The binder covered a largely helical surface of CutA, the periplasmic divalent cation tolerance protein of Granulibacter bethesdensis. Alanine, leucine and methionine side chains made part of this surface nonpolar, with charged residues, polar residues and stretches of loop alongside.

Target sequence: MTEEKPVVVYATCADEEEARRIGRALIEACLAACVNMRPHTAIYRWNGQIEEGAEFGLLIKTTASQQEAAMALIRQMHSYELPGILCLHVAGGDPAYLQWICDNAGGQR

Starting minibinder, 87 residues: SELRRRLEAMSNEELRAFILEMIREVERRLREAKERASGGDEEIKAEIERLEIALVILKVFYGHLEAGKFTESHRASAIQFLDSYLQ

Computed backbone of the complex, before any changes:
Amino acid sequence: MTEEKPVVVYATCADEEEARRIGRALIEACLAACVNMRPHTAIYRWNGQIEEGAEFGLLIKTTASQQEAAMALIRQMHSYELPGILCLHVAGGDPAYLQWICDNAGGQR
Amino acid sequence: SELRRRLEAMSNEELRAFILEMIREVERRLREAKERASGGDEEIKAEIERLEIALVILKVFYGHLEAGKFTESHRASAIQFLDSYLQ
């Protein structure tokens, strides 16, 4: 409770429906305070070819204590064999917003 | 809620057992729904999706309980999920 630290988990999804399914599940499981969904174009090398495709990104506002469970949920639900899942440290931010993340990334106590 | 109060009164050991029973029940319902799905029924497909999502969430919490990694934050989250899911 004290010393809880906000983090952002970033995940890429194949499409909007997958991103929404995973995002809703994170909220339902009380493993994130907020999930932002964004379309993007990915450019990457795959099987020796440079590929370009539409994907959806998830920015998941959660905490250090929740991030392992959040990433486990994402991995279990993900359609990709090798999903992009990163945990990003928050170097700083608006104190009220950082506190809001910490207060709202879990179940009601 | 009455359910929430009962969940909050459980030890982590009791909660682990409750979650395991929930996993077994959801798995049973999932098998039955998949048997009925041969005709392409959209209502059954939606039920299967809801059951699959619940199962993943339950298994994540159960795994943390088994591994000894179940924090007070995880406990609060699991109780909130269970209270909402079973209402």
């Amino acid at each position: 409770m004290t010393e809880e630290k906000p983090v952002v988990v970033y995940a890429t999804c194949a499409d909007e429906e997958e991103a929404r399914r995973i995002g809703r599940a994170l909220i339902e499981a009380c493993l994130a305070a907020c999930v932002n969904m964004r379309p993007h174009t990915a450019i990457y090398r795959w099987n020796g070819q440079i590929e370009e495709g539409a994907e959806f990104g998830l920015l998941i506002k959660t905490t250090a204590s929740q991030q392992e469970a959040a990433m486990a949920l994402i991995r279990q639900m993900h359609s990709y064999e090798l999903p992009g899942i990163l945990c990003l440290h928050v170097a700083g931010g608006d104190p009220a917003y950082l506190q809001w993340i910490c207060d709202n990334a879990g179940g009601q106590r | 809620s009455e359910l929430r109060r009962r969940l909050e009164a459980m030890s982590n050991e009791e909660l682990r057992a409750f979650i395991l029973e929930m996993i077994r029940e959801v798995e049973r319902r999932l098998r039955e729904a998949k048997e009925r799905a041969s005709g392409g029924d959209e209502e059954i497909k939606a039920e299967i999706e809801r059951l699959e999502i619940a199962l993943v969430i339950l298994k994540v919490f159960y795994g943390h309980l088994e591994a000894g990694k179940f924090t007070e934050s995880h406990r609060a989250s699991a109780i909130q999920f269970l209270d909402s899911y079973l209402q």

Helix 3 of the binder laid Ile53, Val56, Ile57, Val60 and Phe61 across a patch that included target Ala25, Ala29, Leu31, Leu73 and Met77. Helix 4 met target Cys30, Ser65, Gln66 and Gly107. All structures and outcomes here came from computation, and none was measured. Each step was compared with the parent sequence, meaning the best design up to that point.

## Step 1: Ala76Gln/Ser77Ala

Carrying Ala76Gln/Ser77Ala, the binder was predicted to attach far less firmly. In helix 4, Ser77 had hydrogen-bonded to target Gln66 and the backbone of target Cys30. Alanine still lay against Cys30 but had no hydroxyl for either bond, and Gln76 found no lasting partner. The missing bonds were a plausible cause, though the two mutations were not separated.

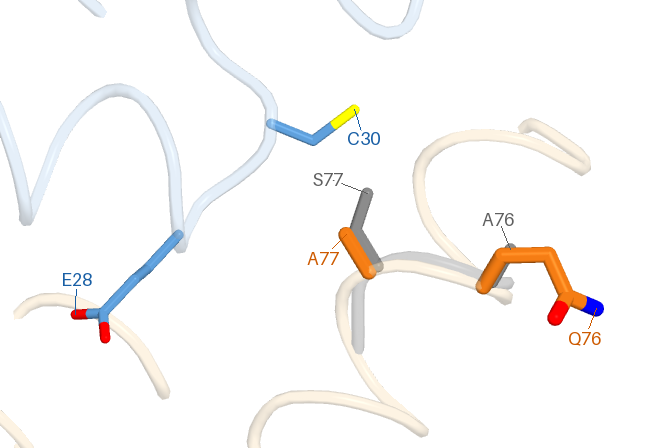
Ala76Gln/Ser77Ala near target Glu28 and Cys30, with the old binder laid onto the new pose, old side chains in gray, new ones in orange and target residues in blue. These views use one predicted model apiece and draw its polar contacts as dashes; the text follows the consensus of the predictions, so the two can differ.

## Step 2: His74Tyr/Phe81Trp

With His74Tyr/Phe81Trp, predicted target engagement was comparable to that of the parent sequence, which was retained. His74 had hydrogen-bonded to the backbone of target Ser65, whereas Tyr74 bonded to the backbones of target Ala29 and Gly106. Binder position 81 moved from target Ala29 to Glu28. The pose shifted, apparently trading one set of contacts for another of similar worth.

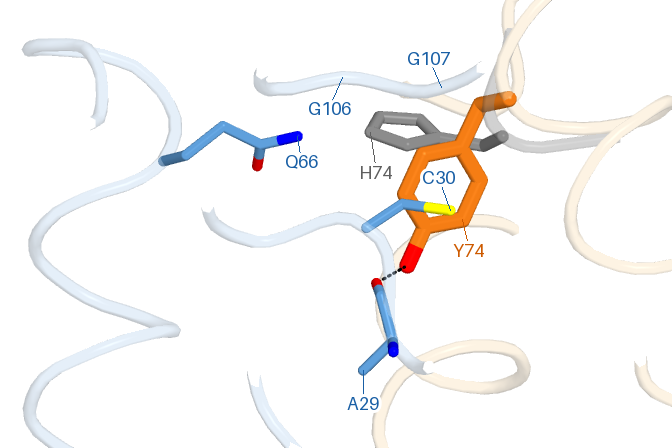
His74Tyr near target Ala29, Cys30 and Gly106, with the old binder laid onto the new pose.

## Step 3: Val56Ala/Ser77Asn

Val56Ala/Ser77Asn was a large predicted loss for binding. Val56 had touched target Leu73, Gln76 and Met77, while alanine reached only Met77. Asn77 kept serine's hydrogen bonds and added one to the backbone of target Gly107, but binder Phe61 left target Leu31 and binder Val60 left target Ala69. An added hydrogen bond may not have made up for disturbed packing.

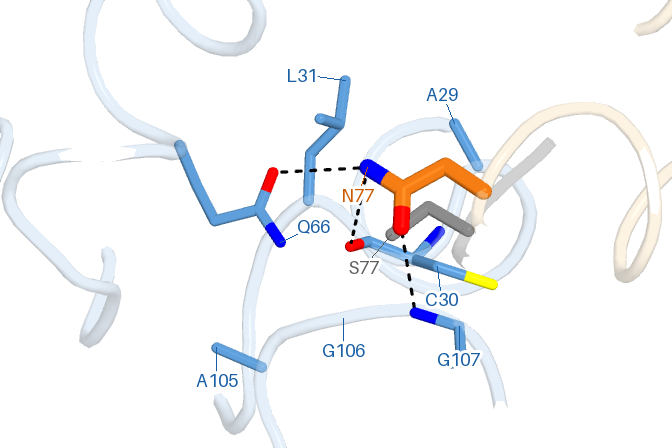
Ser77Asn among target Cys30, Gln66 and Gly107.

## Step 4: Ile57Tyr

Carrying Ile57Tyr, the binder was expected to hold the target far less firmly. Ile57, in helix 3, had nestled against target Ala25, Ala29 and Leu73, and the tyrosine variant could not be placed reliably. A large ring with a polar hydroxyl probably fitted poorly into this close, nonpolar contact.

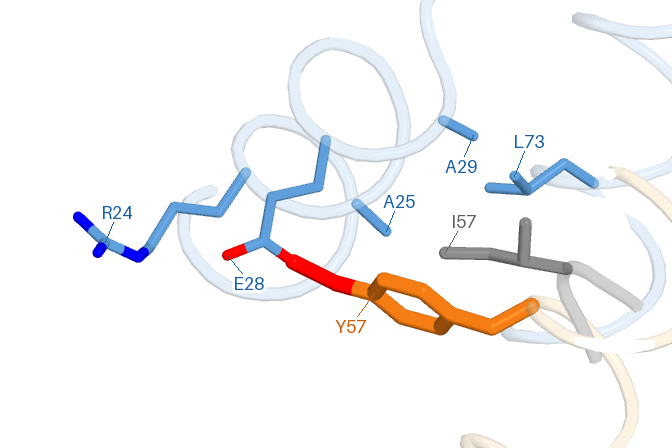
Ile57Tyr beside target Ala25, Glu28, Ala29 and Leu73.

## Step 5: Val56Met/Ile57Trp

The computed effect of Val56Met/Ile57Trp was a sharp reduction in target engagement. The original pair had shared target Leu73 and covered its nonpolar neighbours, but the larger pair yielded no dependable arrangement. Both replacements were hydrophobic, which suggested a problem of size or shape.

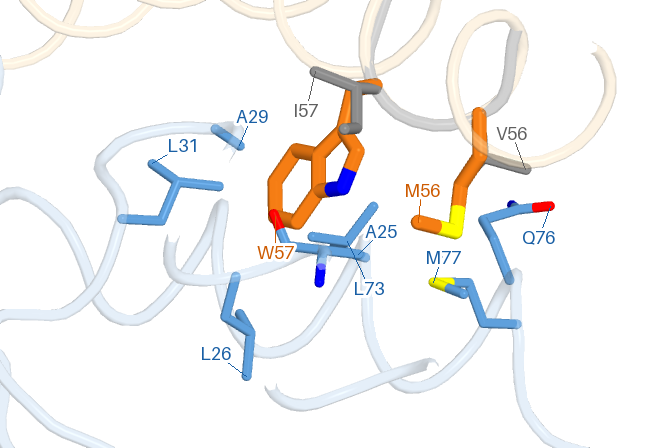
Val56Met/Ile57Trp laid onto the parent's pose, near target Ala25, Ala29, Leu73 and Met77.

## Step 6: Val60Met/Ser77Trp

Val60Met/Ser77Trp was a large loss for modelled binding. Val60 had rested on target Ala69, Ala72 and Leu73, and Ser77 had sat within hydrogen-bonding reach of the target backbone. The variant's placement was too uncertain to reveal new contacts. Added bulk at either position could have held the helices off the surface.

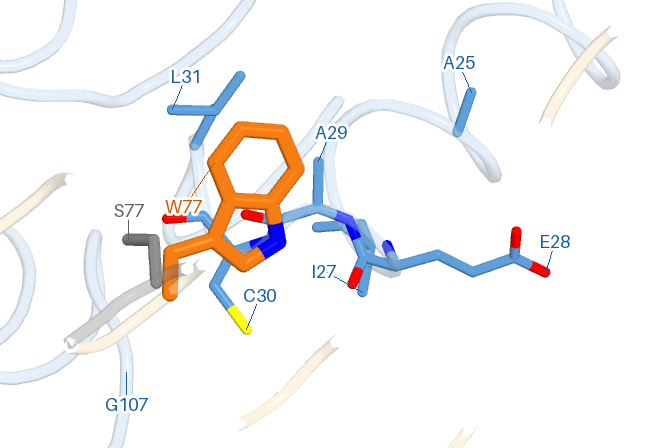
Ser77Trp laid onto the parent's pose, near target Ala29, Cys30 and Gly107.

## Step 7: Ser73Ala/Ala76Ser

Carrying Ser73Ala/Ala76Ser, the binder was predicted to attach about as firmly as before, and the pair was not kept. Ser73's hydrogen bond to target Ser65 disappeared, but Ala73 touched target Gln66 and bonded to it through the binder backbone. Ser76 made no persistent contact. The hydroxyl at position 73 therefore seemed replaceable.

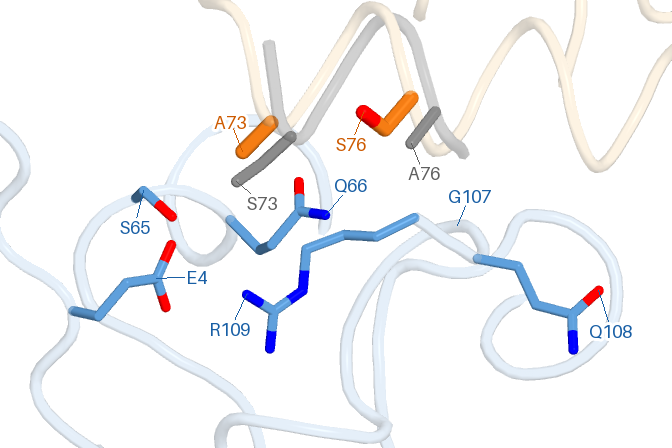
Ser73Ala/Ala76Ser near target Ser65, Gln66, Gly107 and Arg109.

## Step 8: Lys69Thr/Ser73Tyr

With Lys69Thr/Ser73Tyr, predicted engagement fell far below that of the parent sequence. Lys69, in a binder loop, had formed a salt bridge with target Glu68, which a short, neutral threonine could not reproduce. Tyrosine also added bulk where serine had met target Ser65. No trustworthy pose emerged, and either mutation could have contributed.

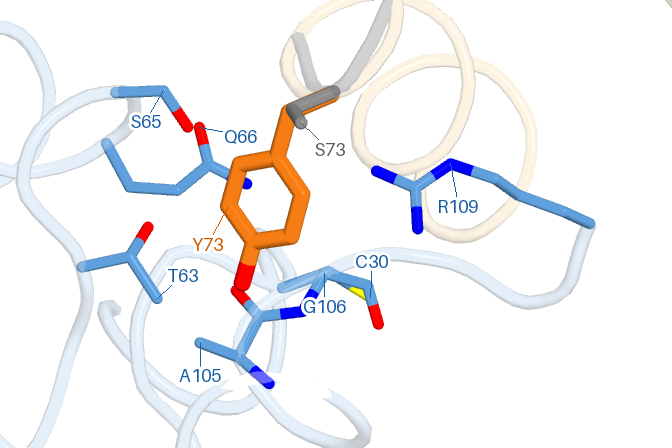
Ser73Tyr laid onto the parent's pose, near target Ser65, Gln66 and Arg109.

## Step 9: Leu58Phe

Leu58Phe was a large computed loss for binding. Neither side chain at this helix 3 position touched the target consistently, yet the pose shifted. Binder Ile57 lost target Leu73, and binder Val60 exchanged target Ala69 and Ala72 for Leu31. The effect appeared indirect, perhaps arising from altered packing within the binder.

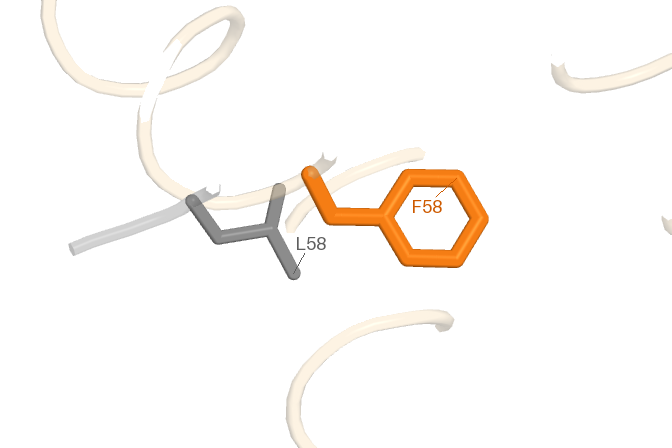
Leu58Phe, with no target residue close enough to be drawn.

## Step 10: Ser73Tyr

Carrying Ser73Tyr alone, the binder was expected to attach less firmly. Tyrosine gave up the hydrogen bond to target Ser65, spread across target Glu4, Ser65 and Gln66, and bonded to Gln66 through its backbone. Meanwhile binder Ile53 lost target Arg21, and binder Phe61 lost target Ala29, so accommodating the ring may have loosened helix 3. The steeper fall in step 8 suggested that Lys69Thr had added a cost there.

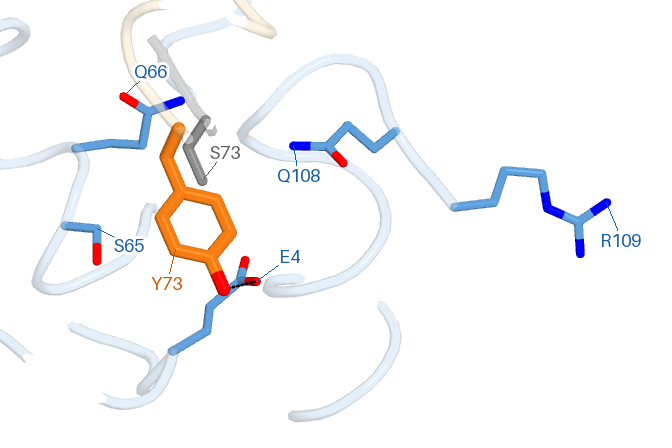
Ser73Tyr beside target Glu4, Ser65 and Gln66.

## Step 11: His64Lys

His64Lys left modelled engagement comparable to that of the parent sequence and was not adopted. Lysine preserved this helix 3 position's contact with target Ala69 and added packing and a salt bridge with target Glu68. Surface salt bridges often yield little because both charges are already well hydrated, which may have applied here.

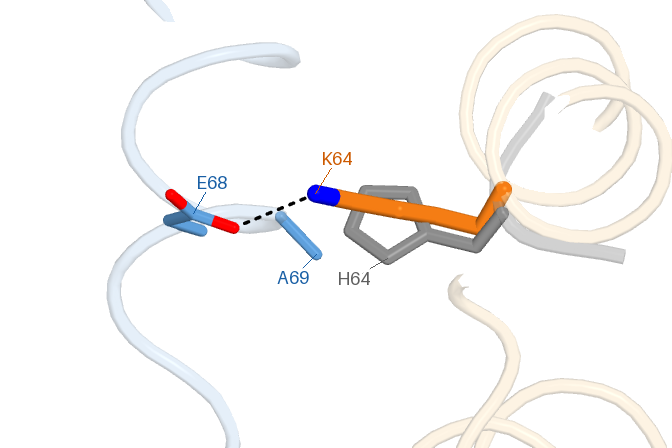
His64Lys beside target Glu68 and Ala69.

## Step 12: Glu49Ala

Glu49Ala was a large predicted loss for binding. Glu49, in helix 3, had lain against target Arg21 and formed a salt bridge with it. Alanine made no lasting contact, and the binder took a different pose. Glutamate's reach and negative charge had probably helped to position the helix.

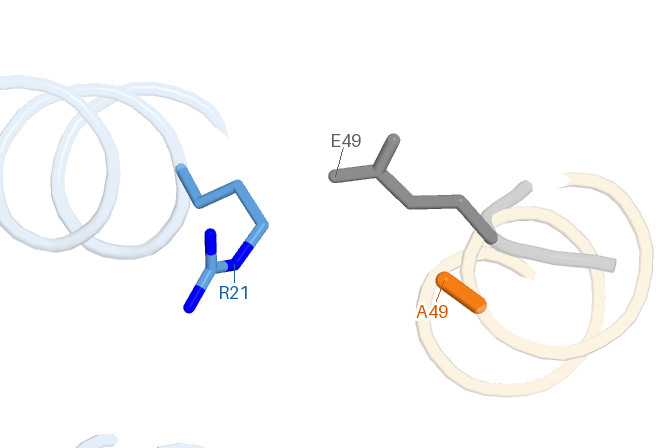
Glu49Ala near target Arg21.

## Step 13: Ile57Val/Glu72Gln

Carrying Ile57Val/Glu72Gln, the binder was predicted to hold on less firmly. Valine, one carbon smaller than isoleucine, kept target Ala29 but no longer reached Ala25 or Leu73. Binder position 72 had no regular target partner before or after. Underfilling at position 57 was thus the likelier explanation, although it was not tested alone.

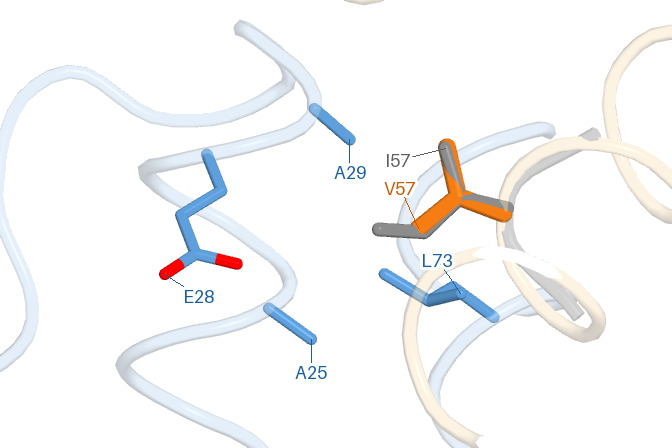
Ile57Val near target Ala25, Ala29 and Leu73.

## Step 14: Ile57Leu/Ser77Leu

Under Ile57Leu/Ser77Leu, computed engagement was greatly reduced, and the complex could not be modelled with confidence. Leu57 had isoleucine's volume with different branching, while Leu77 lacked the hydroxyl that had bonded to target Cys30 and Gln66. Altered shape, lost hydrogen bonds or both could have been responsible.

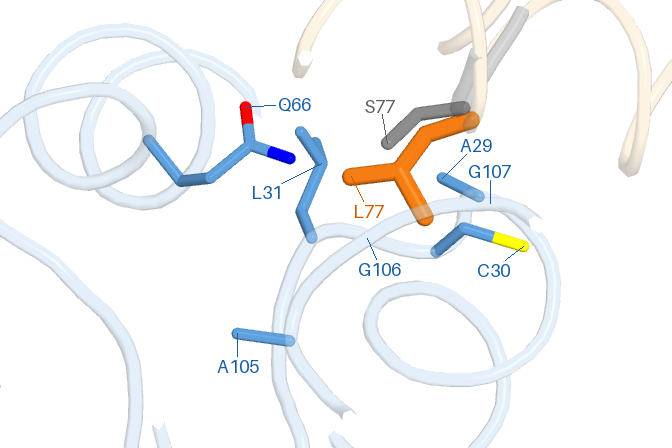
Ser77Leu laid onto the parent's pose, near target Cys30, Gln66 and Gly107.

## Step 15: His74Met

His74Met was a predicted gain for binding, and the variant became the parent sequence. Histidine's hydrogen bond to the backbone of target Ser65 gave way to methionine packing against target Ala69. Neighbouring binder Ser73 gained packing and a backbone hydrogen bond with target Gln66. A flexible, nonpolar side chain plausibly suited the alanine methyl group and let helix 4 settle better.

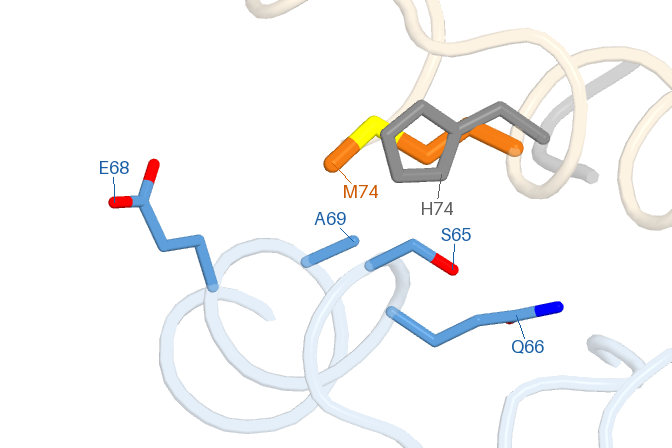
His74Met near target Ser65, Gln66, Glu68 and Ala69.

## Step 16: Val56Ala/His64Leu

Carrying Val56Ala/His64Leu, the binder was expected to attach more firmly, and both mutations joined Met74 in the parent sequence. Leu64 lay against target Glu68 as well as Ala69, histidine's former partner. Ala56 kept only target Met77, but binder Val60 picked up target Gln76, and binder Ala76 settled against target Gly107. Neither mutation could be credited alone. Since Val56Ala had also featured in step 3, Ser77Asn became the stronger suspect there, though the parent sequences differed.

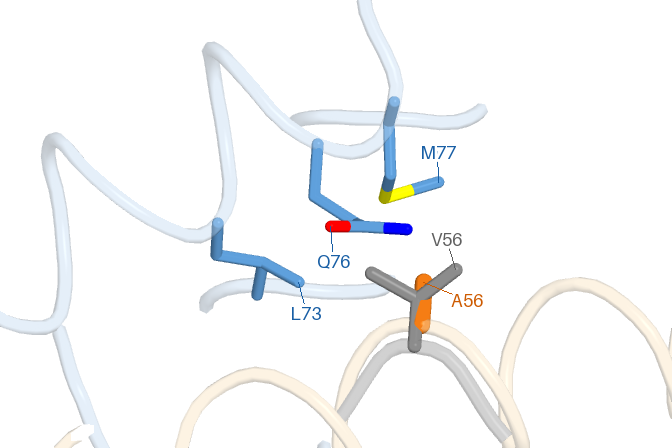
Val56Ala near target Leu73, Gln76 and Met77.

## Step 17: Arg4Glu

After Arg4Glu, predicted engagement was comparable to that of the parent sequence, so arginine stayed. Arg4, in helix 1, had touched target Gln108 and hydrogen-bonded to its backbone, whereas glutamate found no steady partner. This contact near the end of the target chain apparently contributed little.

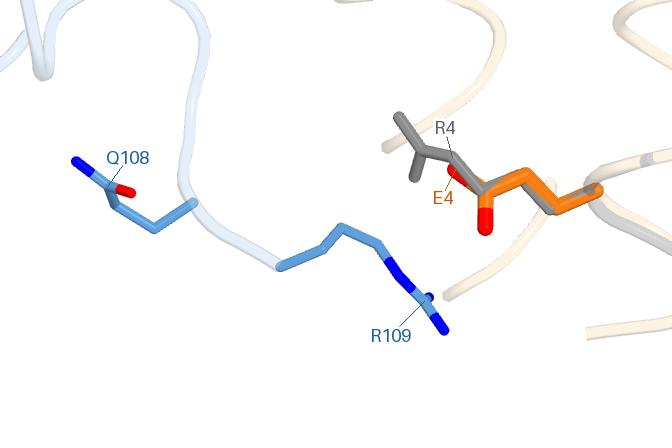
Arg4Glu near target Gln108 and Arg109.

## The resulting design

The best design carried Val56Ala/His64Leu/His74Met. It was predicted to bind far better than the starting design, and its interface was modelled with confidence.

Final sequence: SELRRRLEAMSNEELRAFILEMIREVERRLREAKERASGGDEEIKAEIERLEIALAILKVFYGLLEAGKFTESMRASAIQFLDSYLQ

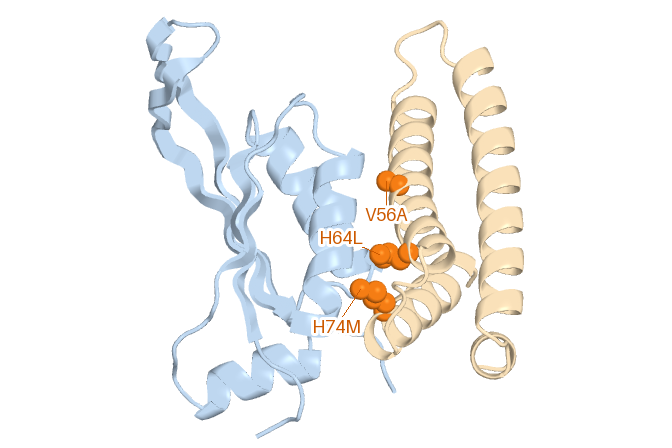
The whole final complex, with the target in pale blue, the binder in pale orange and the side chains changed by Val56Ala/His64Leu/His74Met as orange spheres.

The predictions favored a closely fitted nonpolar face on binder helix 3, with Ile53, Ile57, Val60 and Phe61 covering target Ala25, Ala29, Leu31, Ala72 and Leu73. Isoleucine was preferred at position 57, where every variant with a replacement fared worse, although only tyrosine was tried alone. Around target Ala69, they favored nonpolar side chains: methionine at binder position 74, and leucine at 64 when paired with alanine at 56.

Among polar contacts, the predictions favored keeping binder Glu49 against target Arg21, although the final model showed packing there without the salt bridge. On the evidence of paired mutations, they also favored a small hydrogen-bonding serine at binder position 77, facing target Cys30, Gln66 and Gly107, and lysine at 69, facing target Glu68. The changes to avoid were aromatic bulk at binder positions 57, 58 and 73, trimming Glu49 to alanine and, more tentatively, replacing Ser77.